Designing a minibinder against a Bacillota NUDIX domain protein

This site on a NUDIX domain protein from Bacillota mixes aromatic and aliphatic side chains with threonines, histidines and charged groups. A binder has to cover the nonpolar surface while leaving the polar groups either a hydrogen-bond partner or access to water. All structures and binding effects described here are computed rather than measured.

Target sequence: MKFNRTLTATVYIVNKDKVLLHNHKKYNTIFPVGGHIEADELPHEAALREAYEESGLKVNLYNDEKQLDLGRVQQLPRPINLLLENIGHEQENIDFIYFATTDTLNLRPGRGESSEFYWLTKEEIISNEDIKPHIREMALRALEYLS

Starting binder, 76 residues: VRFADLDVEEVFYNLYLLVRSNPGDEDLEAFVDRALAALEEGRVDSADVDELYAAFSEARERGEDPQEAVEAYLAQ

Modelled complex:
């Protein structure tokens, strides 16, 4: 059996007591910013690029790992989680999950976007039944870590 | 997981994941646009989307026009 596996980076961005999600109207689904990790790109670089491209935000990635001097080896920012998403028909997506902070609520979404953005509190995330369980869990954890 | 095993809301989400995970795949984007339109029109259910994706995928594997295969299915 041959699996087609792709790599994505996803970013839950926190400002104070709110996390950023958006609804892509075409798909009628609520999710965080993120996207495909390009062939010449490191996962945390994709996270920063996608956050900026989609929301206009420059973010600071949360990284609780102690910085080590590993000589010739570069230590990269650790994702908070890795999730495997089954897309169907032997396609899977390995999703690198990052939490991040930003100093502003002011968005500059990319051109041609059909997304509606929301800065959501914990209570708003809990009460919104349209948010998928894994997204709710990660969003609530981002608020717990960074609020 | 197959589309037939999903409710319609989850089909929309998985179609999003397909596009997000395969940037620049114009044939796939066209397939997804067509499948979304058919779902919104009430012409197909999740099992039909599963068959559409199979037709699309098989046509691509054989070097045939995948959109033509999708339209042939929908014309039934």
């Amino acid at each position: 059996m041959k699996f087609n596996r792709t790599l994505t980076a996803t970013v839950y961005i926190v400002n104070k007591d709110k996390v950023l999600l958006h609804n892509h109207k075409k798909y009628n689904t609520i999710f965080p910013v993120g996207g495909h990790i390009e062939a010449d790109e490191l996962p945390h670089e994709a996270a920063l690029r996608e956050a900026y491209e989609e929301s206009g935000l420059k973010v600071n990635l949360y990284n609780d790992e102690k910085q080590l001097d590993l000589g010739r080896v570069q230590q990269l920012p650790r994702p908070i989680n890795l999730l495997l998403e089954n897309i169907g028909h032997e396609q899977e997506n390995i999703d690198f999950i990052y939490f991040a902070t930003t100093d502003t609520l002011n968005l500059r979404p990319g051109r041609g976007e059909s997304s509606e953005f929301y800065w959501l509190t914990k209570e708003e995330i809990i009460s919104n039944e349209d948010i998928k369980p894994h997204i709710r869990e990660m969003a609530l954890r981002a608020l717990e870590y960074l609020s | 997981v197959r589309f037939a095993d999903l409710d319609v809301e989850e089909v929309f989400y998985n179609l999003y994941l397909l596009v997000r995970s395969n940037p620049g795949d114009e044939d796939l984007e066209a397939f997804v646009d067509r499948a979304l339109a058919a779902l919104e029109e009430g012409r197909v259910d999740s099992a039909d989307v599963d068959e559409l994706y199979a037709a699309f995928s098989e046509a691509r594997e054989r070097g045939e026009d995948p959109q033509e295969a999708v339209e042939a299915y929908l014309a039934q």

The binder's first helix runs across the site, its second meets target Lys26 and Tyr27, and its third reaches target His89 and Gln91. Each mutant is made from the baseline, the best binder so far.

The first mutant has methionine in place of Phe12, lysine in place of Tyr16 and valine in place of Leu18. It ranks lower than the start. The original rings rest on target Tyr27, with Tyr16 also against target Phe31, while Leu18 meets target Ile87. The mutant cannot be placed reliably. A charge among aromatic rings is a plausible cost, but the edits are not separated.

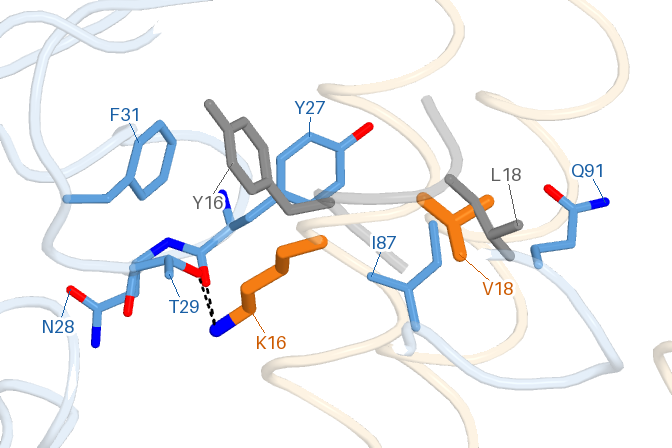
Lysine in place of Tyr16 and valine in place of Leu18, with old side chains gray, new ones orange and target residues, including Tyr27, Phe31 and Ile87, blue. Dashes in these pictures mark polar contacts in a single prediction; the description keeps to bonds found in a majority of the models.

With leucine in place of Glu10, valine in place of Leu17 and aspartate in place of Ala54, the binder is less likely to bind, by the model. No dependable complex emerges. Of the original residues, only Leu17 is well seated, against target Glu85 and Ile87, so valine's shorter reach and weaker helix preference may be responsible.

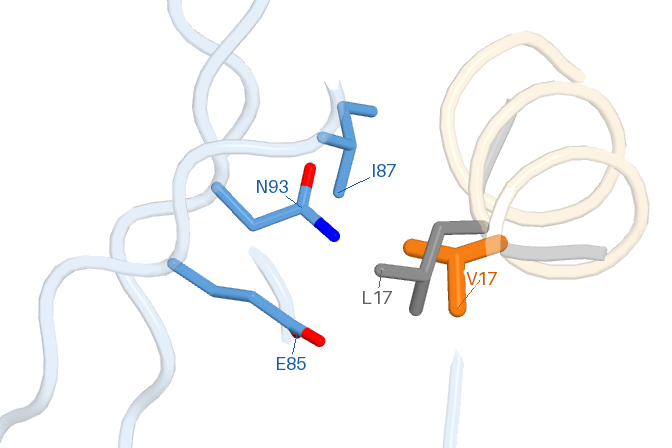
Valine in place of Leu17, near target Glu85, Ile87 and Asn93.

Phenylalanine in place of Tyr16, together with asparagine in place of Arg20, leaves the ranking about the same. The ring still lies against target Tyr27 and Phe31 without its hydroxyl. The shorter asparagine gives up arginine's hydrogen bond to target Thr10 and its contact with target Gly35, though binder Ser21 gains a hydrogen bond to target Asn93. Gains and losses may cancel, and the start remains the baseline.

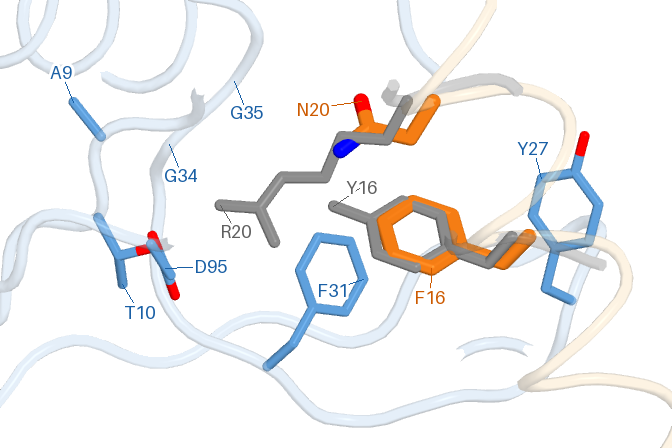
Phenylalanine in place of Tyr16 and asparagine in place of Arg20, with target Thr10, Tyr27, Phe31 and Gly35.

The next mutant pairs phenylalanine in place of Tyr16 with leucine in place of Tyr53. It ranks far higher and becomes the baseline. Phe16 now reaches target His24 as well as Tyr27 and Phe31, perhaps fitting better with no hydroxyl to accommodate. Leu53 stays against target His89 but cannot make tyrosine's hydrogen bond to target Gln91. Elsewhere, binder Glu29 gains a salt bridge to target Lys26, and binder Asp50 loses its hydrogen bond to target His89. Neither edit can be credited alone.

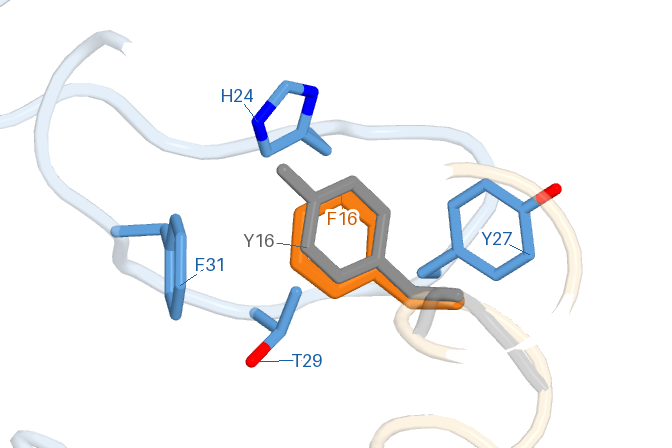
Phenylalanine in place of Tyr16, among target His24, Tyr27, Thr29 and Phe31.

Methionine in place of Val1 makes no appreciable difference to the ranking and is set aside. At the binder's tip, it exchanges a backbone hydrogen bond to target Asn86 for added contact with target Ile87, apparently an even trade. The salt bridge from binder Glu29 also disappears, suggesting that it contributes little.

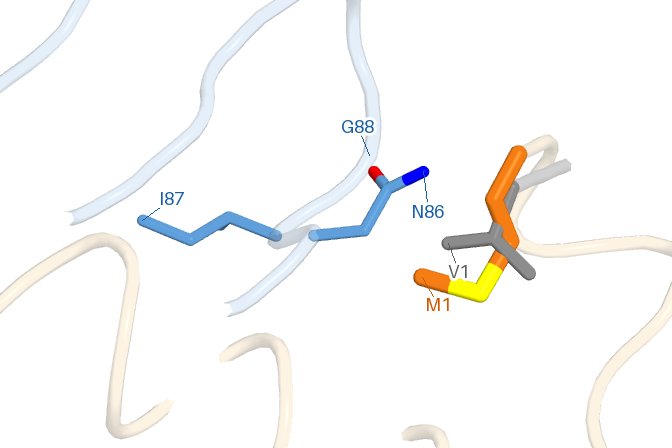
Methionine in place of Val1, beside target Asn86, Ile87 and Gly88.

A mutant combining methionine in place of Val1, lysine in place of Phe12 and glycine in place of Ser21 is more likely to bind, by the model. All three edits carry forward. Met1 only brushes the target, and Lys12 keeps the contact with target Tyr27, as lysine's hydrocarbon stem allows. Glycine removes the side chain that rested on target Thr6, possibly letting the first helix settle closer: the backbone of binder Leu17 now hydrogen-bonds to target Asn93. Binder Phe3 meets target His89, and binder Glu9 leaves the like charge of target Asp130 to bond with target Asn28. Since methionine alone is neutral, the other edits probably matter more.

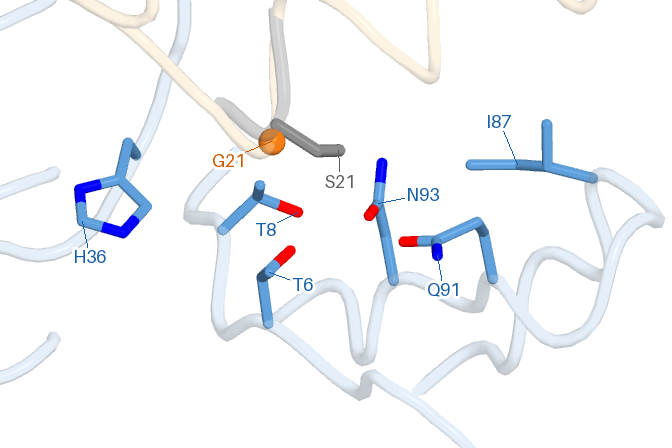
Glycine in place of Ser21, near target Thr6, Thr8, His36 and Asn93.

Tryptophan in place of Phe16, arginine in place of Leu17 and glutamate in place of Leu36 together rank far lower. No trustworthy arrangement is found, so only the old contacts offer clues. Phe16 sits among the target's rings, Leu17 against target Phe31, Glu85 and Ile87, and Leu36 against target Lys26 and Tyr27. Added bulk and charge probably disrupt this largely nonpolar packing.

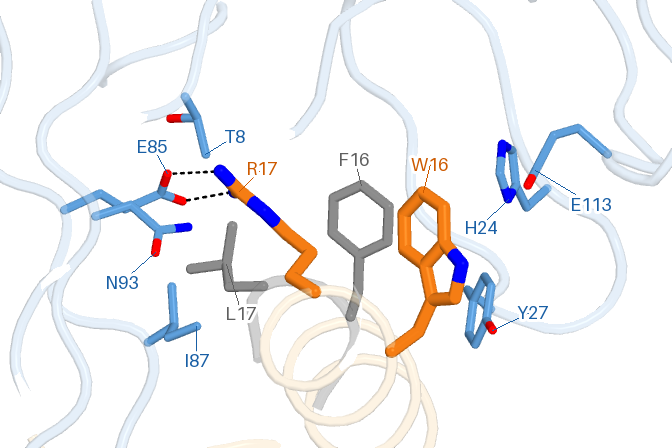
Tryptophan in place of Phe16 and arginine in place of Leu17, with target His24, Tyr27, Glu85 and Ile87.

Leucine in place of Ser57 ranks higher and joins the baseline. The serine, on the third helix, makes no lasting contact with the target, whereas leucine reaches target His89 and Gln91. The likely benefit is that a longer nonpolar side chain covers surface that serine leaves open, since even polar residues offer ring faces and methylene groups. The backbone of binder Gly21 also gains a hydrogen bond to target Thr6.

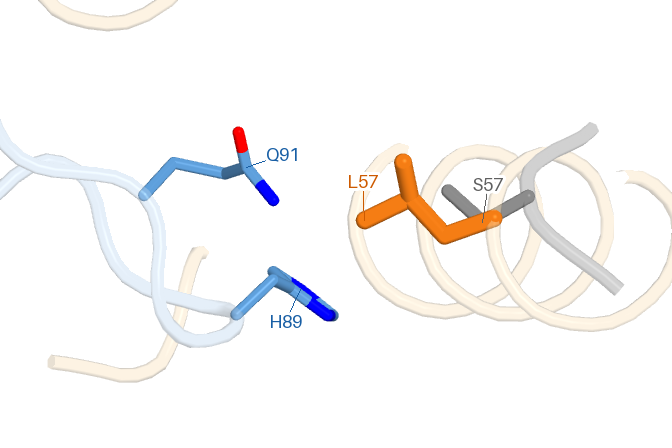
Leucine in place of Ser57, beside target His89 and Gln91.

With tryptophan in place of Val19, the model judges binding less likely. Valine only grazes target Tyr27 from the first helix, while tryptophan lies against it. Binder Arg20 gains contact with target Gly34, but binder Phe3 loses target His89. The large ring may shift the binder, although the contacts do not clearly explain the drop.

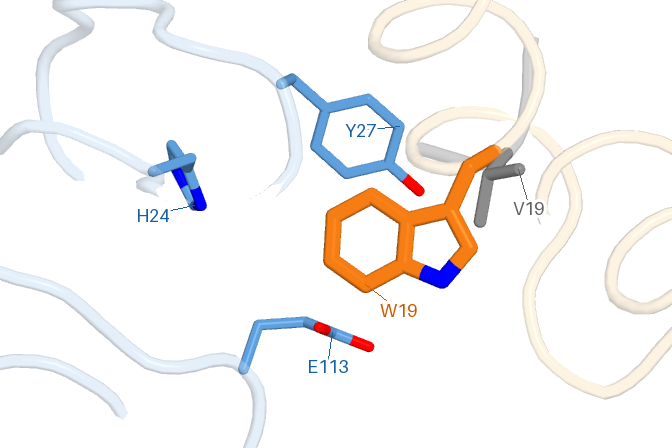
Tryptophan in place of Val19, with target His24, Tyr27 and Glu113.

Aspartate in place of Glu29 ranks about level with the baseline and is not kept. Neither side chain holds a contact with the target from this second-helix position, and the charge is unchanged, which fits the neutral result.

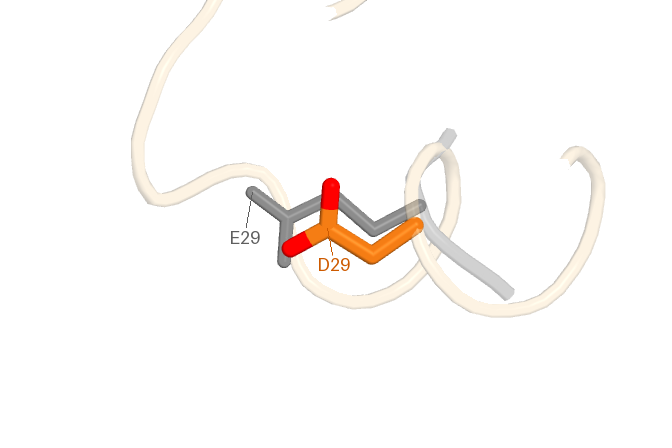
Aspartate in place of Glu29, with no target residue near enough to draw.

Putting phenylalanine in place of Leu36 lowers the ranking. Leucine lies against both Lys26 and Tyr27 of the target, while the ring keeps only Tyr27. Binder Val19 gains contact with that tyrosine, but binder Glu9, Lys12 and Tyr13 lose their respective contacts with target Asn28, Tyr27 and Thr29. A rigid ring on the second helix seems to unsettle the first.

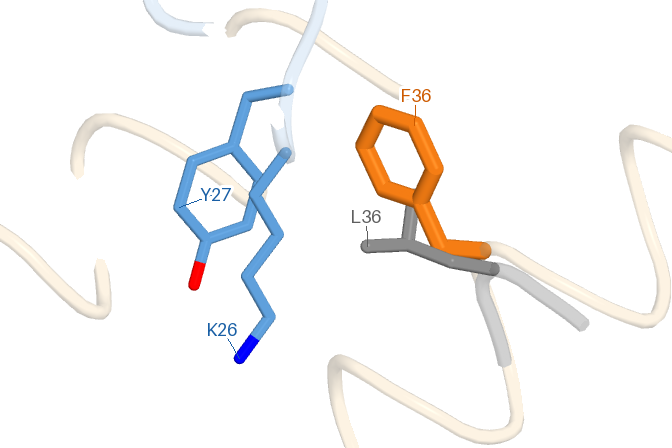
Phenylalanine in place of Leu36, next to target Lys26 and Tyr27.

The mutant with alanine in place of Val32 and aspartate in place of Ala54 is less likely to bind, by the model. Alanine scarcely reaches target Tyr27, which valine helps cover. Asp54 adds a hydrogen bond to target His89, but binder Leu57 comes off that histidine and binder Lys12 off target Tyr27. The lost packing may outweigh the new bond.

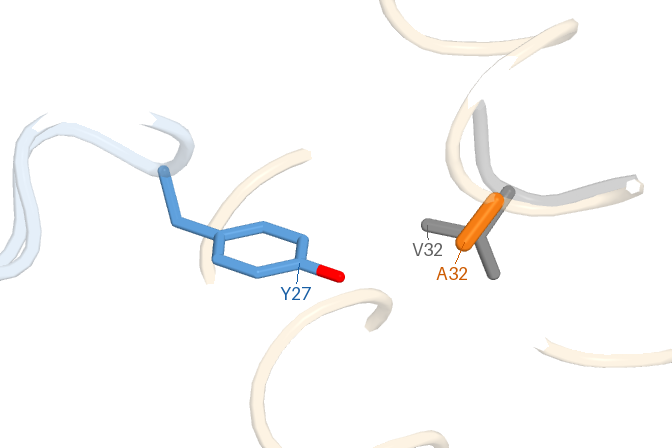
Alanine in place of Val32, near target Tyr27.

Leucine in place of Phe16 ranks lower. It keeps target Tyr27, Thr29 and Phe31 but misses His24, and binder Tyr13 and Leu17 both lose contact with target Phe31. Nonpolar character alone appears insufficient here: the broad, flat ring probably fills the space and helps seat its neighbours.

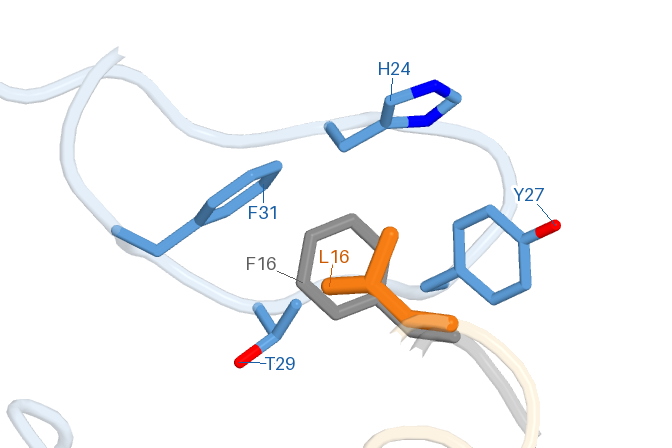
Leucine in place of Phe16, among target His24, Tyr27, Thr29 and Phe31.

With phenylalanine in place of Tyr13 and methionine in place of Leu52, the ranking hardly moves and the baseline stands. Phe13 retains the packing against target Thr29, Phe31, Lys132 and His134, so the lost hydrogen bond to His134 looks dispensable. Binder position 52 has no stable target contact with either side chain.

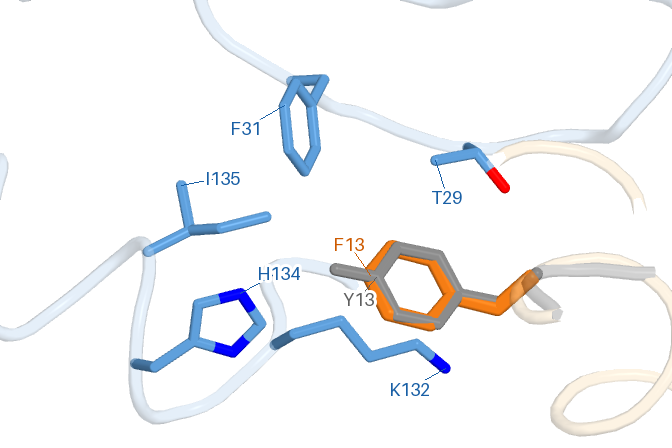
Phenylalanine in place of Tyr13, with target Thr29, Phe31, Lys132 and His134.

Another mutant carries proline in place of Glu9, phenylalanine in place of Leu53 and aspartate in place of Ala54. It is about as likely to bind, by the model, and is not adopted. Proline gives up the hydrogen bond to target Asn28, while Phe53 reaches target Gln91 as well as His89. Asp54 again bonds to target His89 as binder Leu57 loses it. The larger ring may make up for that loss.

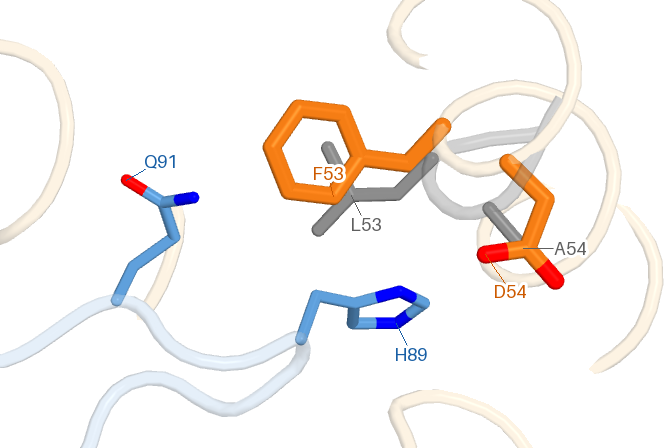
Phenylalanine in place of Leu53 and aspartate in place of Ala54, beside target His89 and Gln91.

Valine in place of Lys12, methionine in place of Phe16 and phenylalanine in place of Leu17 send the ranking far lower. Val12 still meets target Tyr27, but Met16 loses target His24 and Thr29, and Phe17 loses target Phe31. Binder Arg20 also loses its salt bridge to target Asp95. New salt bridges from binder Glu9 and Glu10 to target Lys132 apparently cannot offset a poorer central fit.

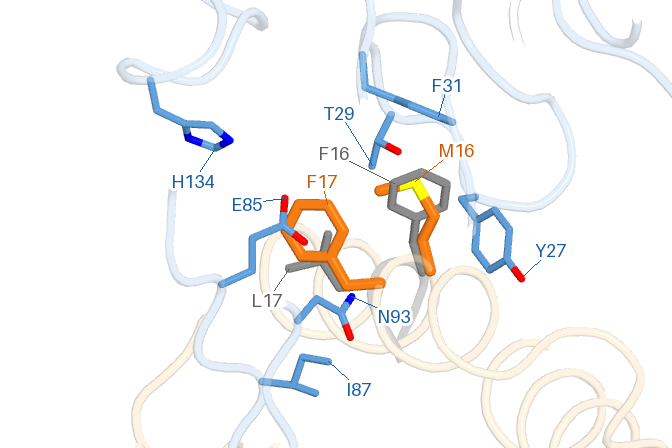
Methionine in place of Phe16 and phenylalanine in place of Leu17, with target Tyr27, Phe31, Glu85 and Ile87.

Combining proline in place of Glu9 with phenylalanine in place of Tyr13 leaves the ranking essentially unchanged, and neither is kept. The hydrogen bonds to target Asn28 and His134 go, while the ring at binder position 13 keeps its packing. Proline is probably tolerated because it sits near the start of the helix.

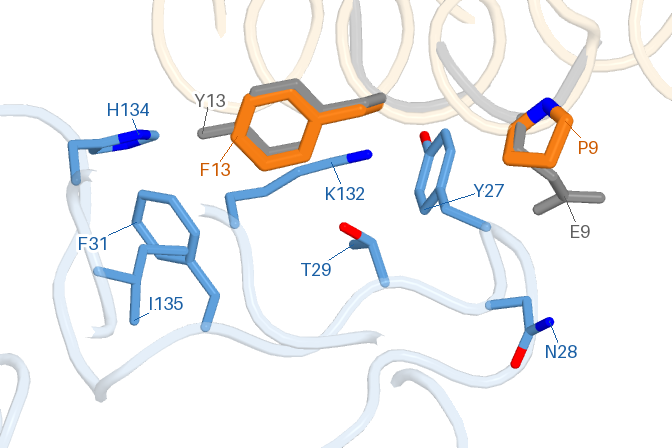
Proline in place of Glu9 and phenylalanine in place of Tyr13, with target Asn28, Phe31, Lys132 and His134.

The best design overall is the baseline reached with leucine in place of Ser57. It also carries Met1, Lys12, Phe16, Gly21 and Leu53, ranks far higher than the start and has a confidently predicted interface.

Final sequence: MRFADLDVEEVKYNLFLLVRGNPGDEDLEAFVDRALAALEEGRVDSADVDELLAAFLEARERGEDPQEAVEAYLAQ

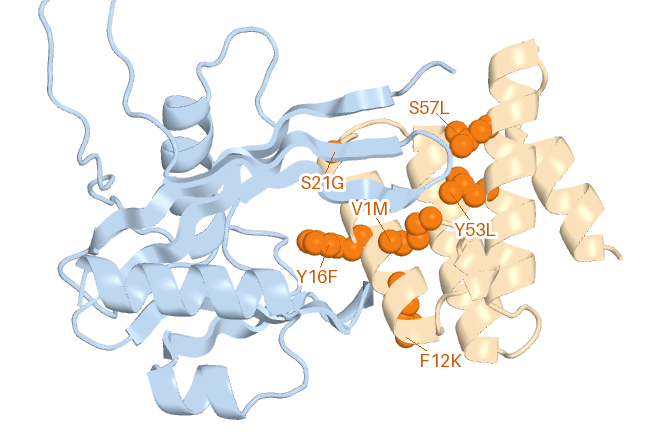
The whole final complex, with the target pale blue, the binder pale orange and side chains that differ from the start as orange spheres.

The predictions favor a closely fitted, mostly nonpolar centre on the binder's first helix. Phenylalanine suits position 16, against target His24, Tyr27, Thr29 and Phe31. Position 13 takes an aromatic ring with or without its hydroxyl. Leucine is the safest choice at 17, against target Phe31, Glu85 and Ile87, although its replacements all come with other edits. Glycine at 21 offers a backbone hydrogen bond to target Thr6, and Arg20 provides polar links to target Ala9, Thr10 and Asp95, though neither is tested alone.

On the flanks, the predictions favor medium-sized aliphatic side chains: binder Val32 and Leu36 around target Tyr27, and binder Leu53 and Leu57 over target His89, with Leu57 the only gain traced to a single edit. Binder positions 1, 9, 29 and 52 appear tolerant. The model argues against large rings at 19 and 36 and against giving up the ring at 16. Less certainly, because the evidence comes from combined edits, it also disfavors charge at 16 or 17 and a smaller side chain at 32. Added hydrogen bonds and salt bridges are not expected to repay a loss of central packing.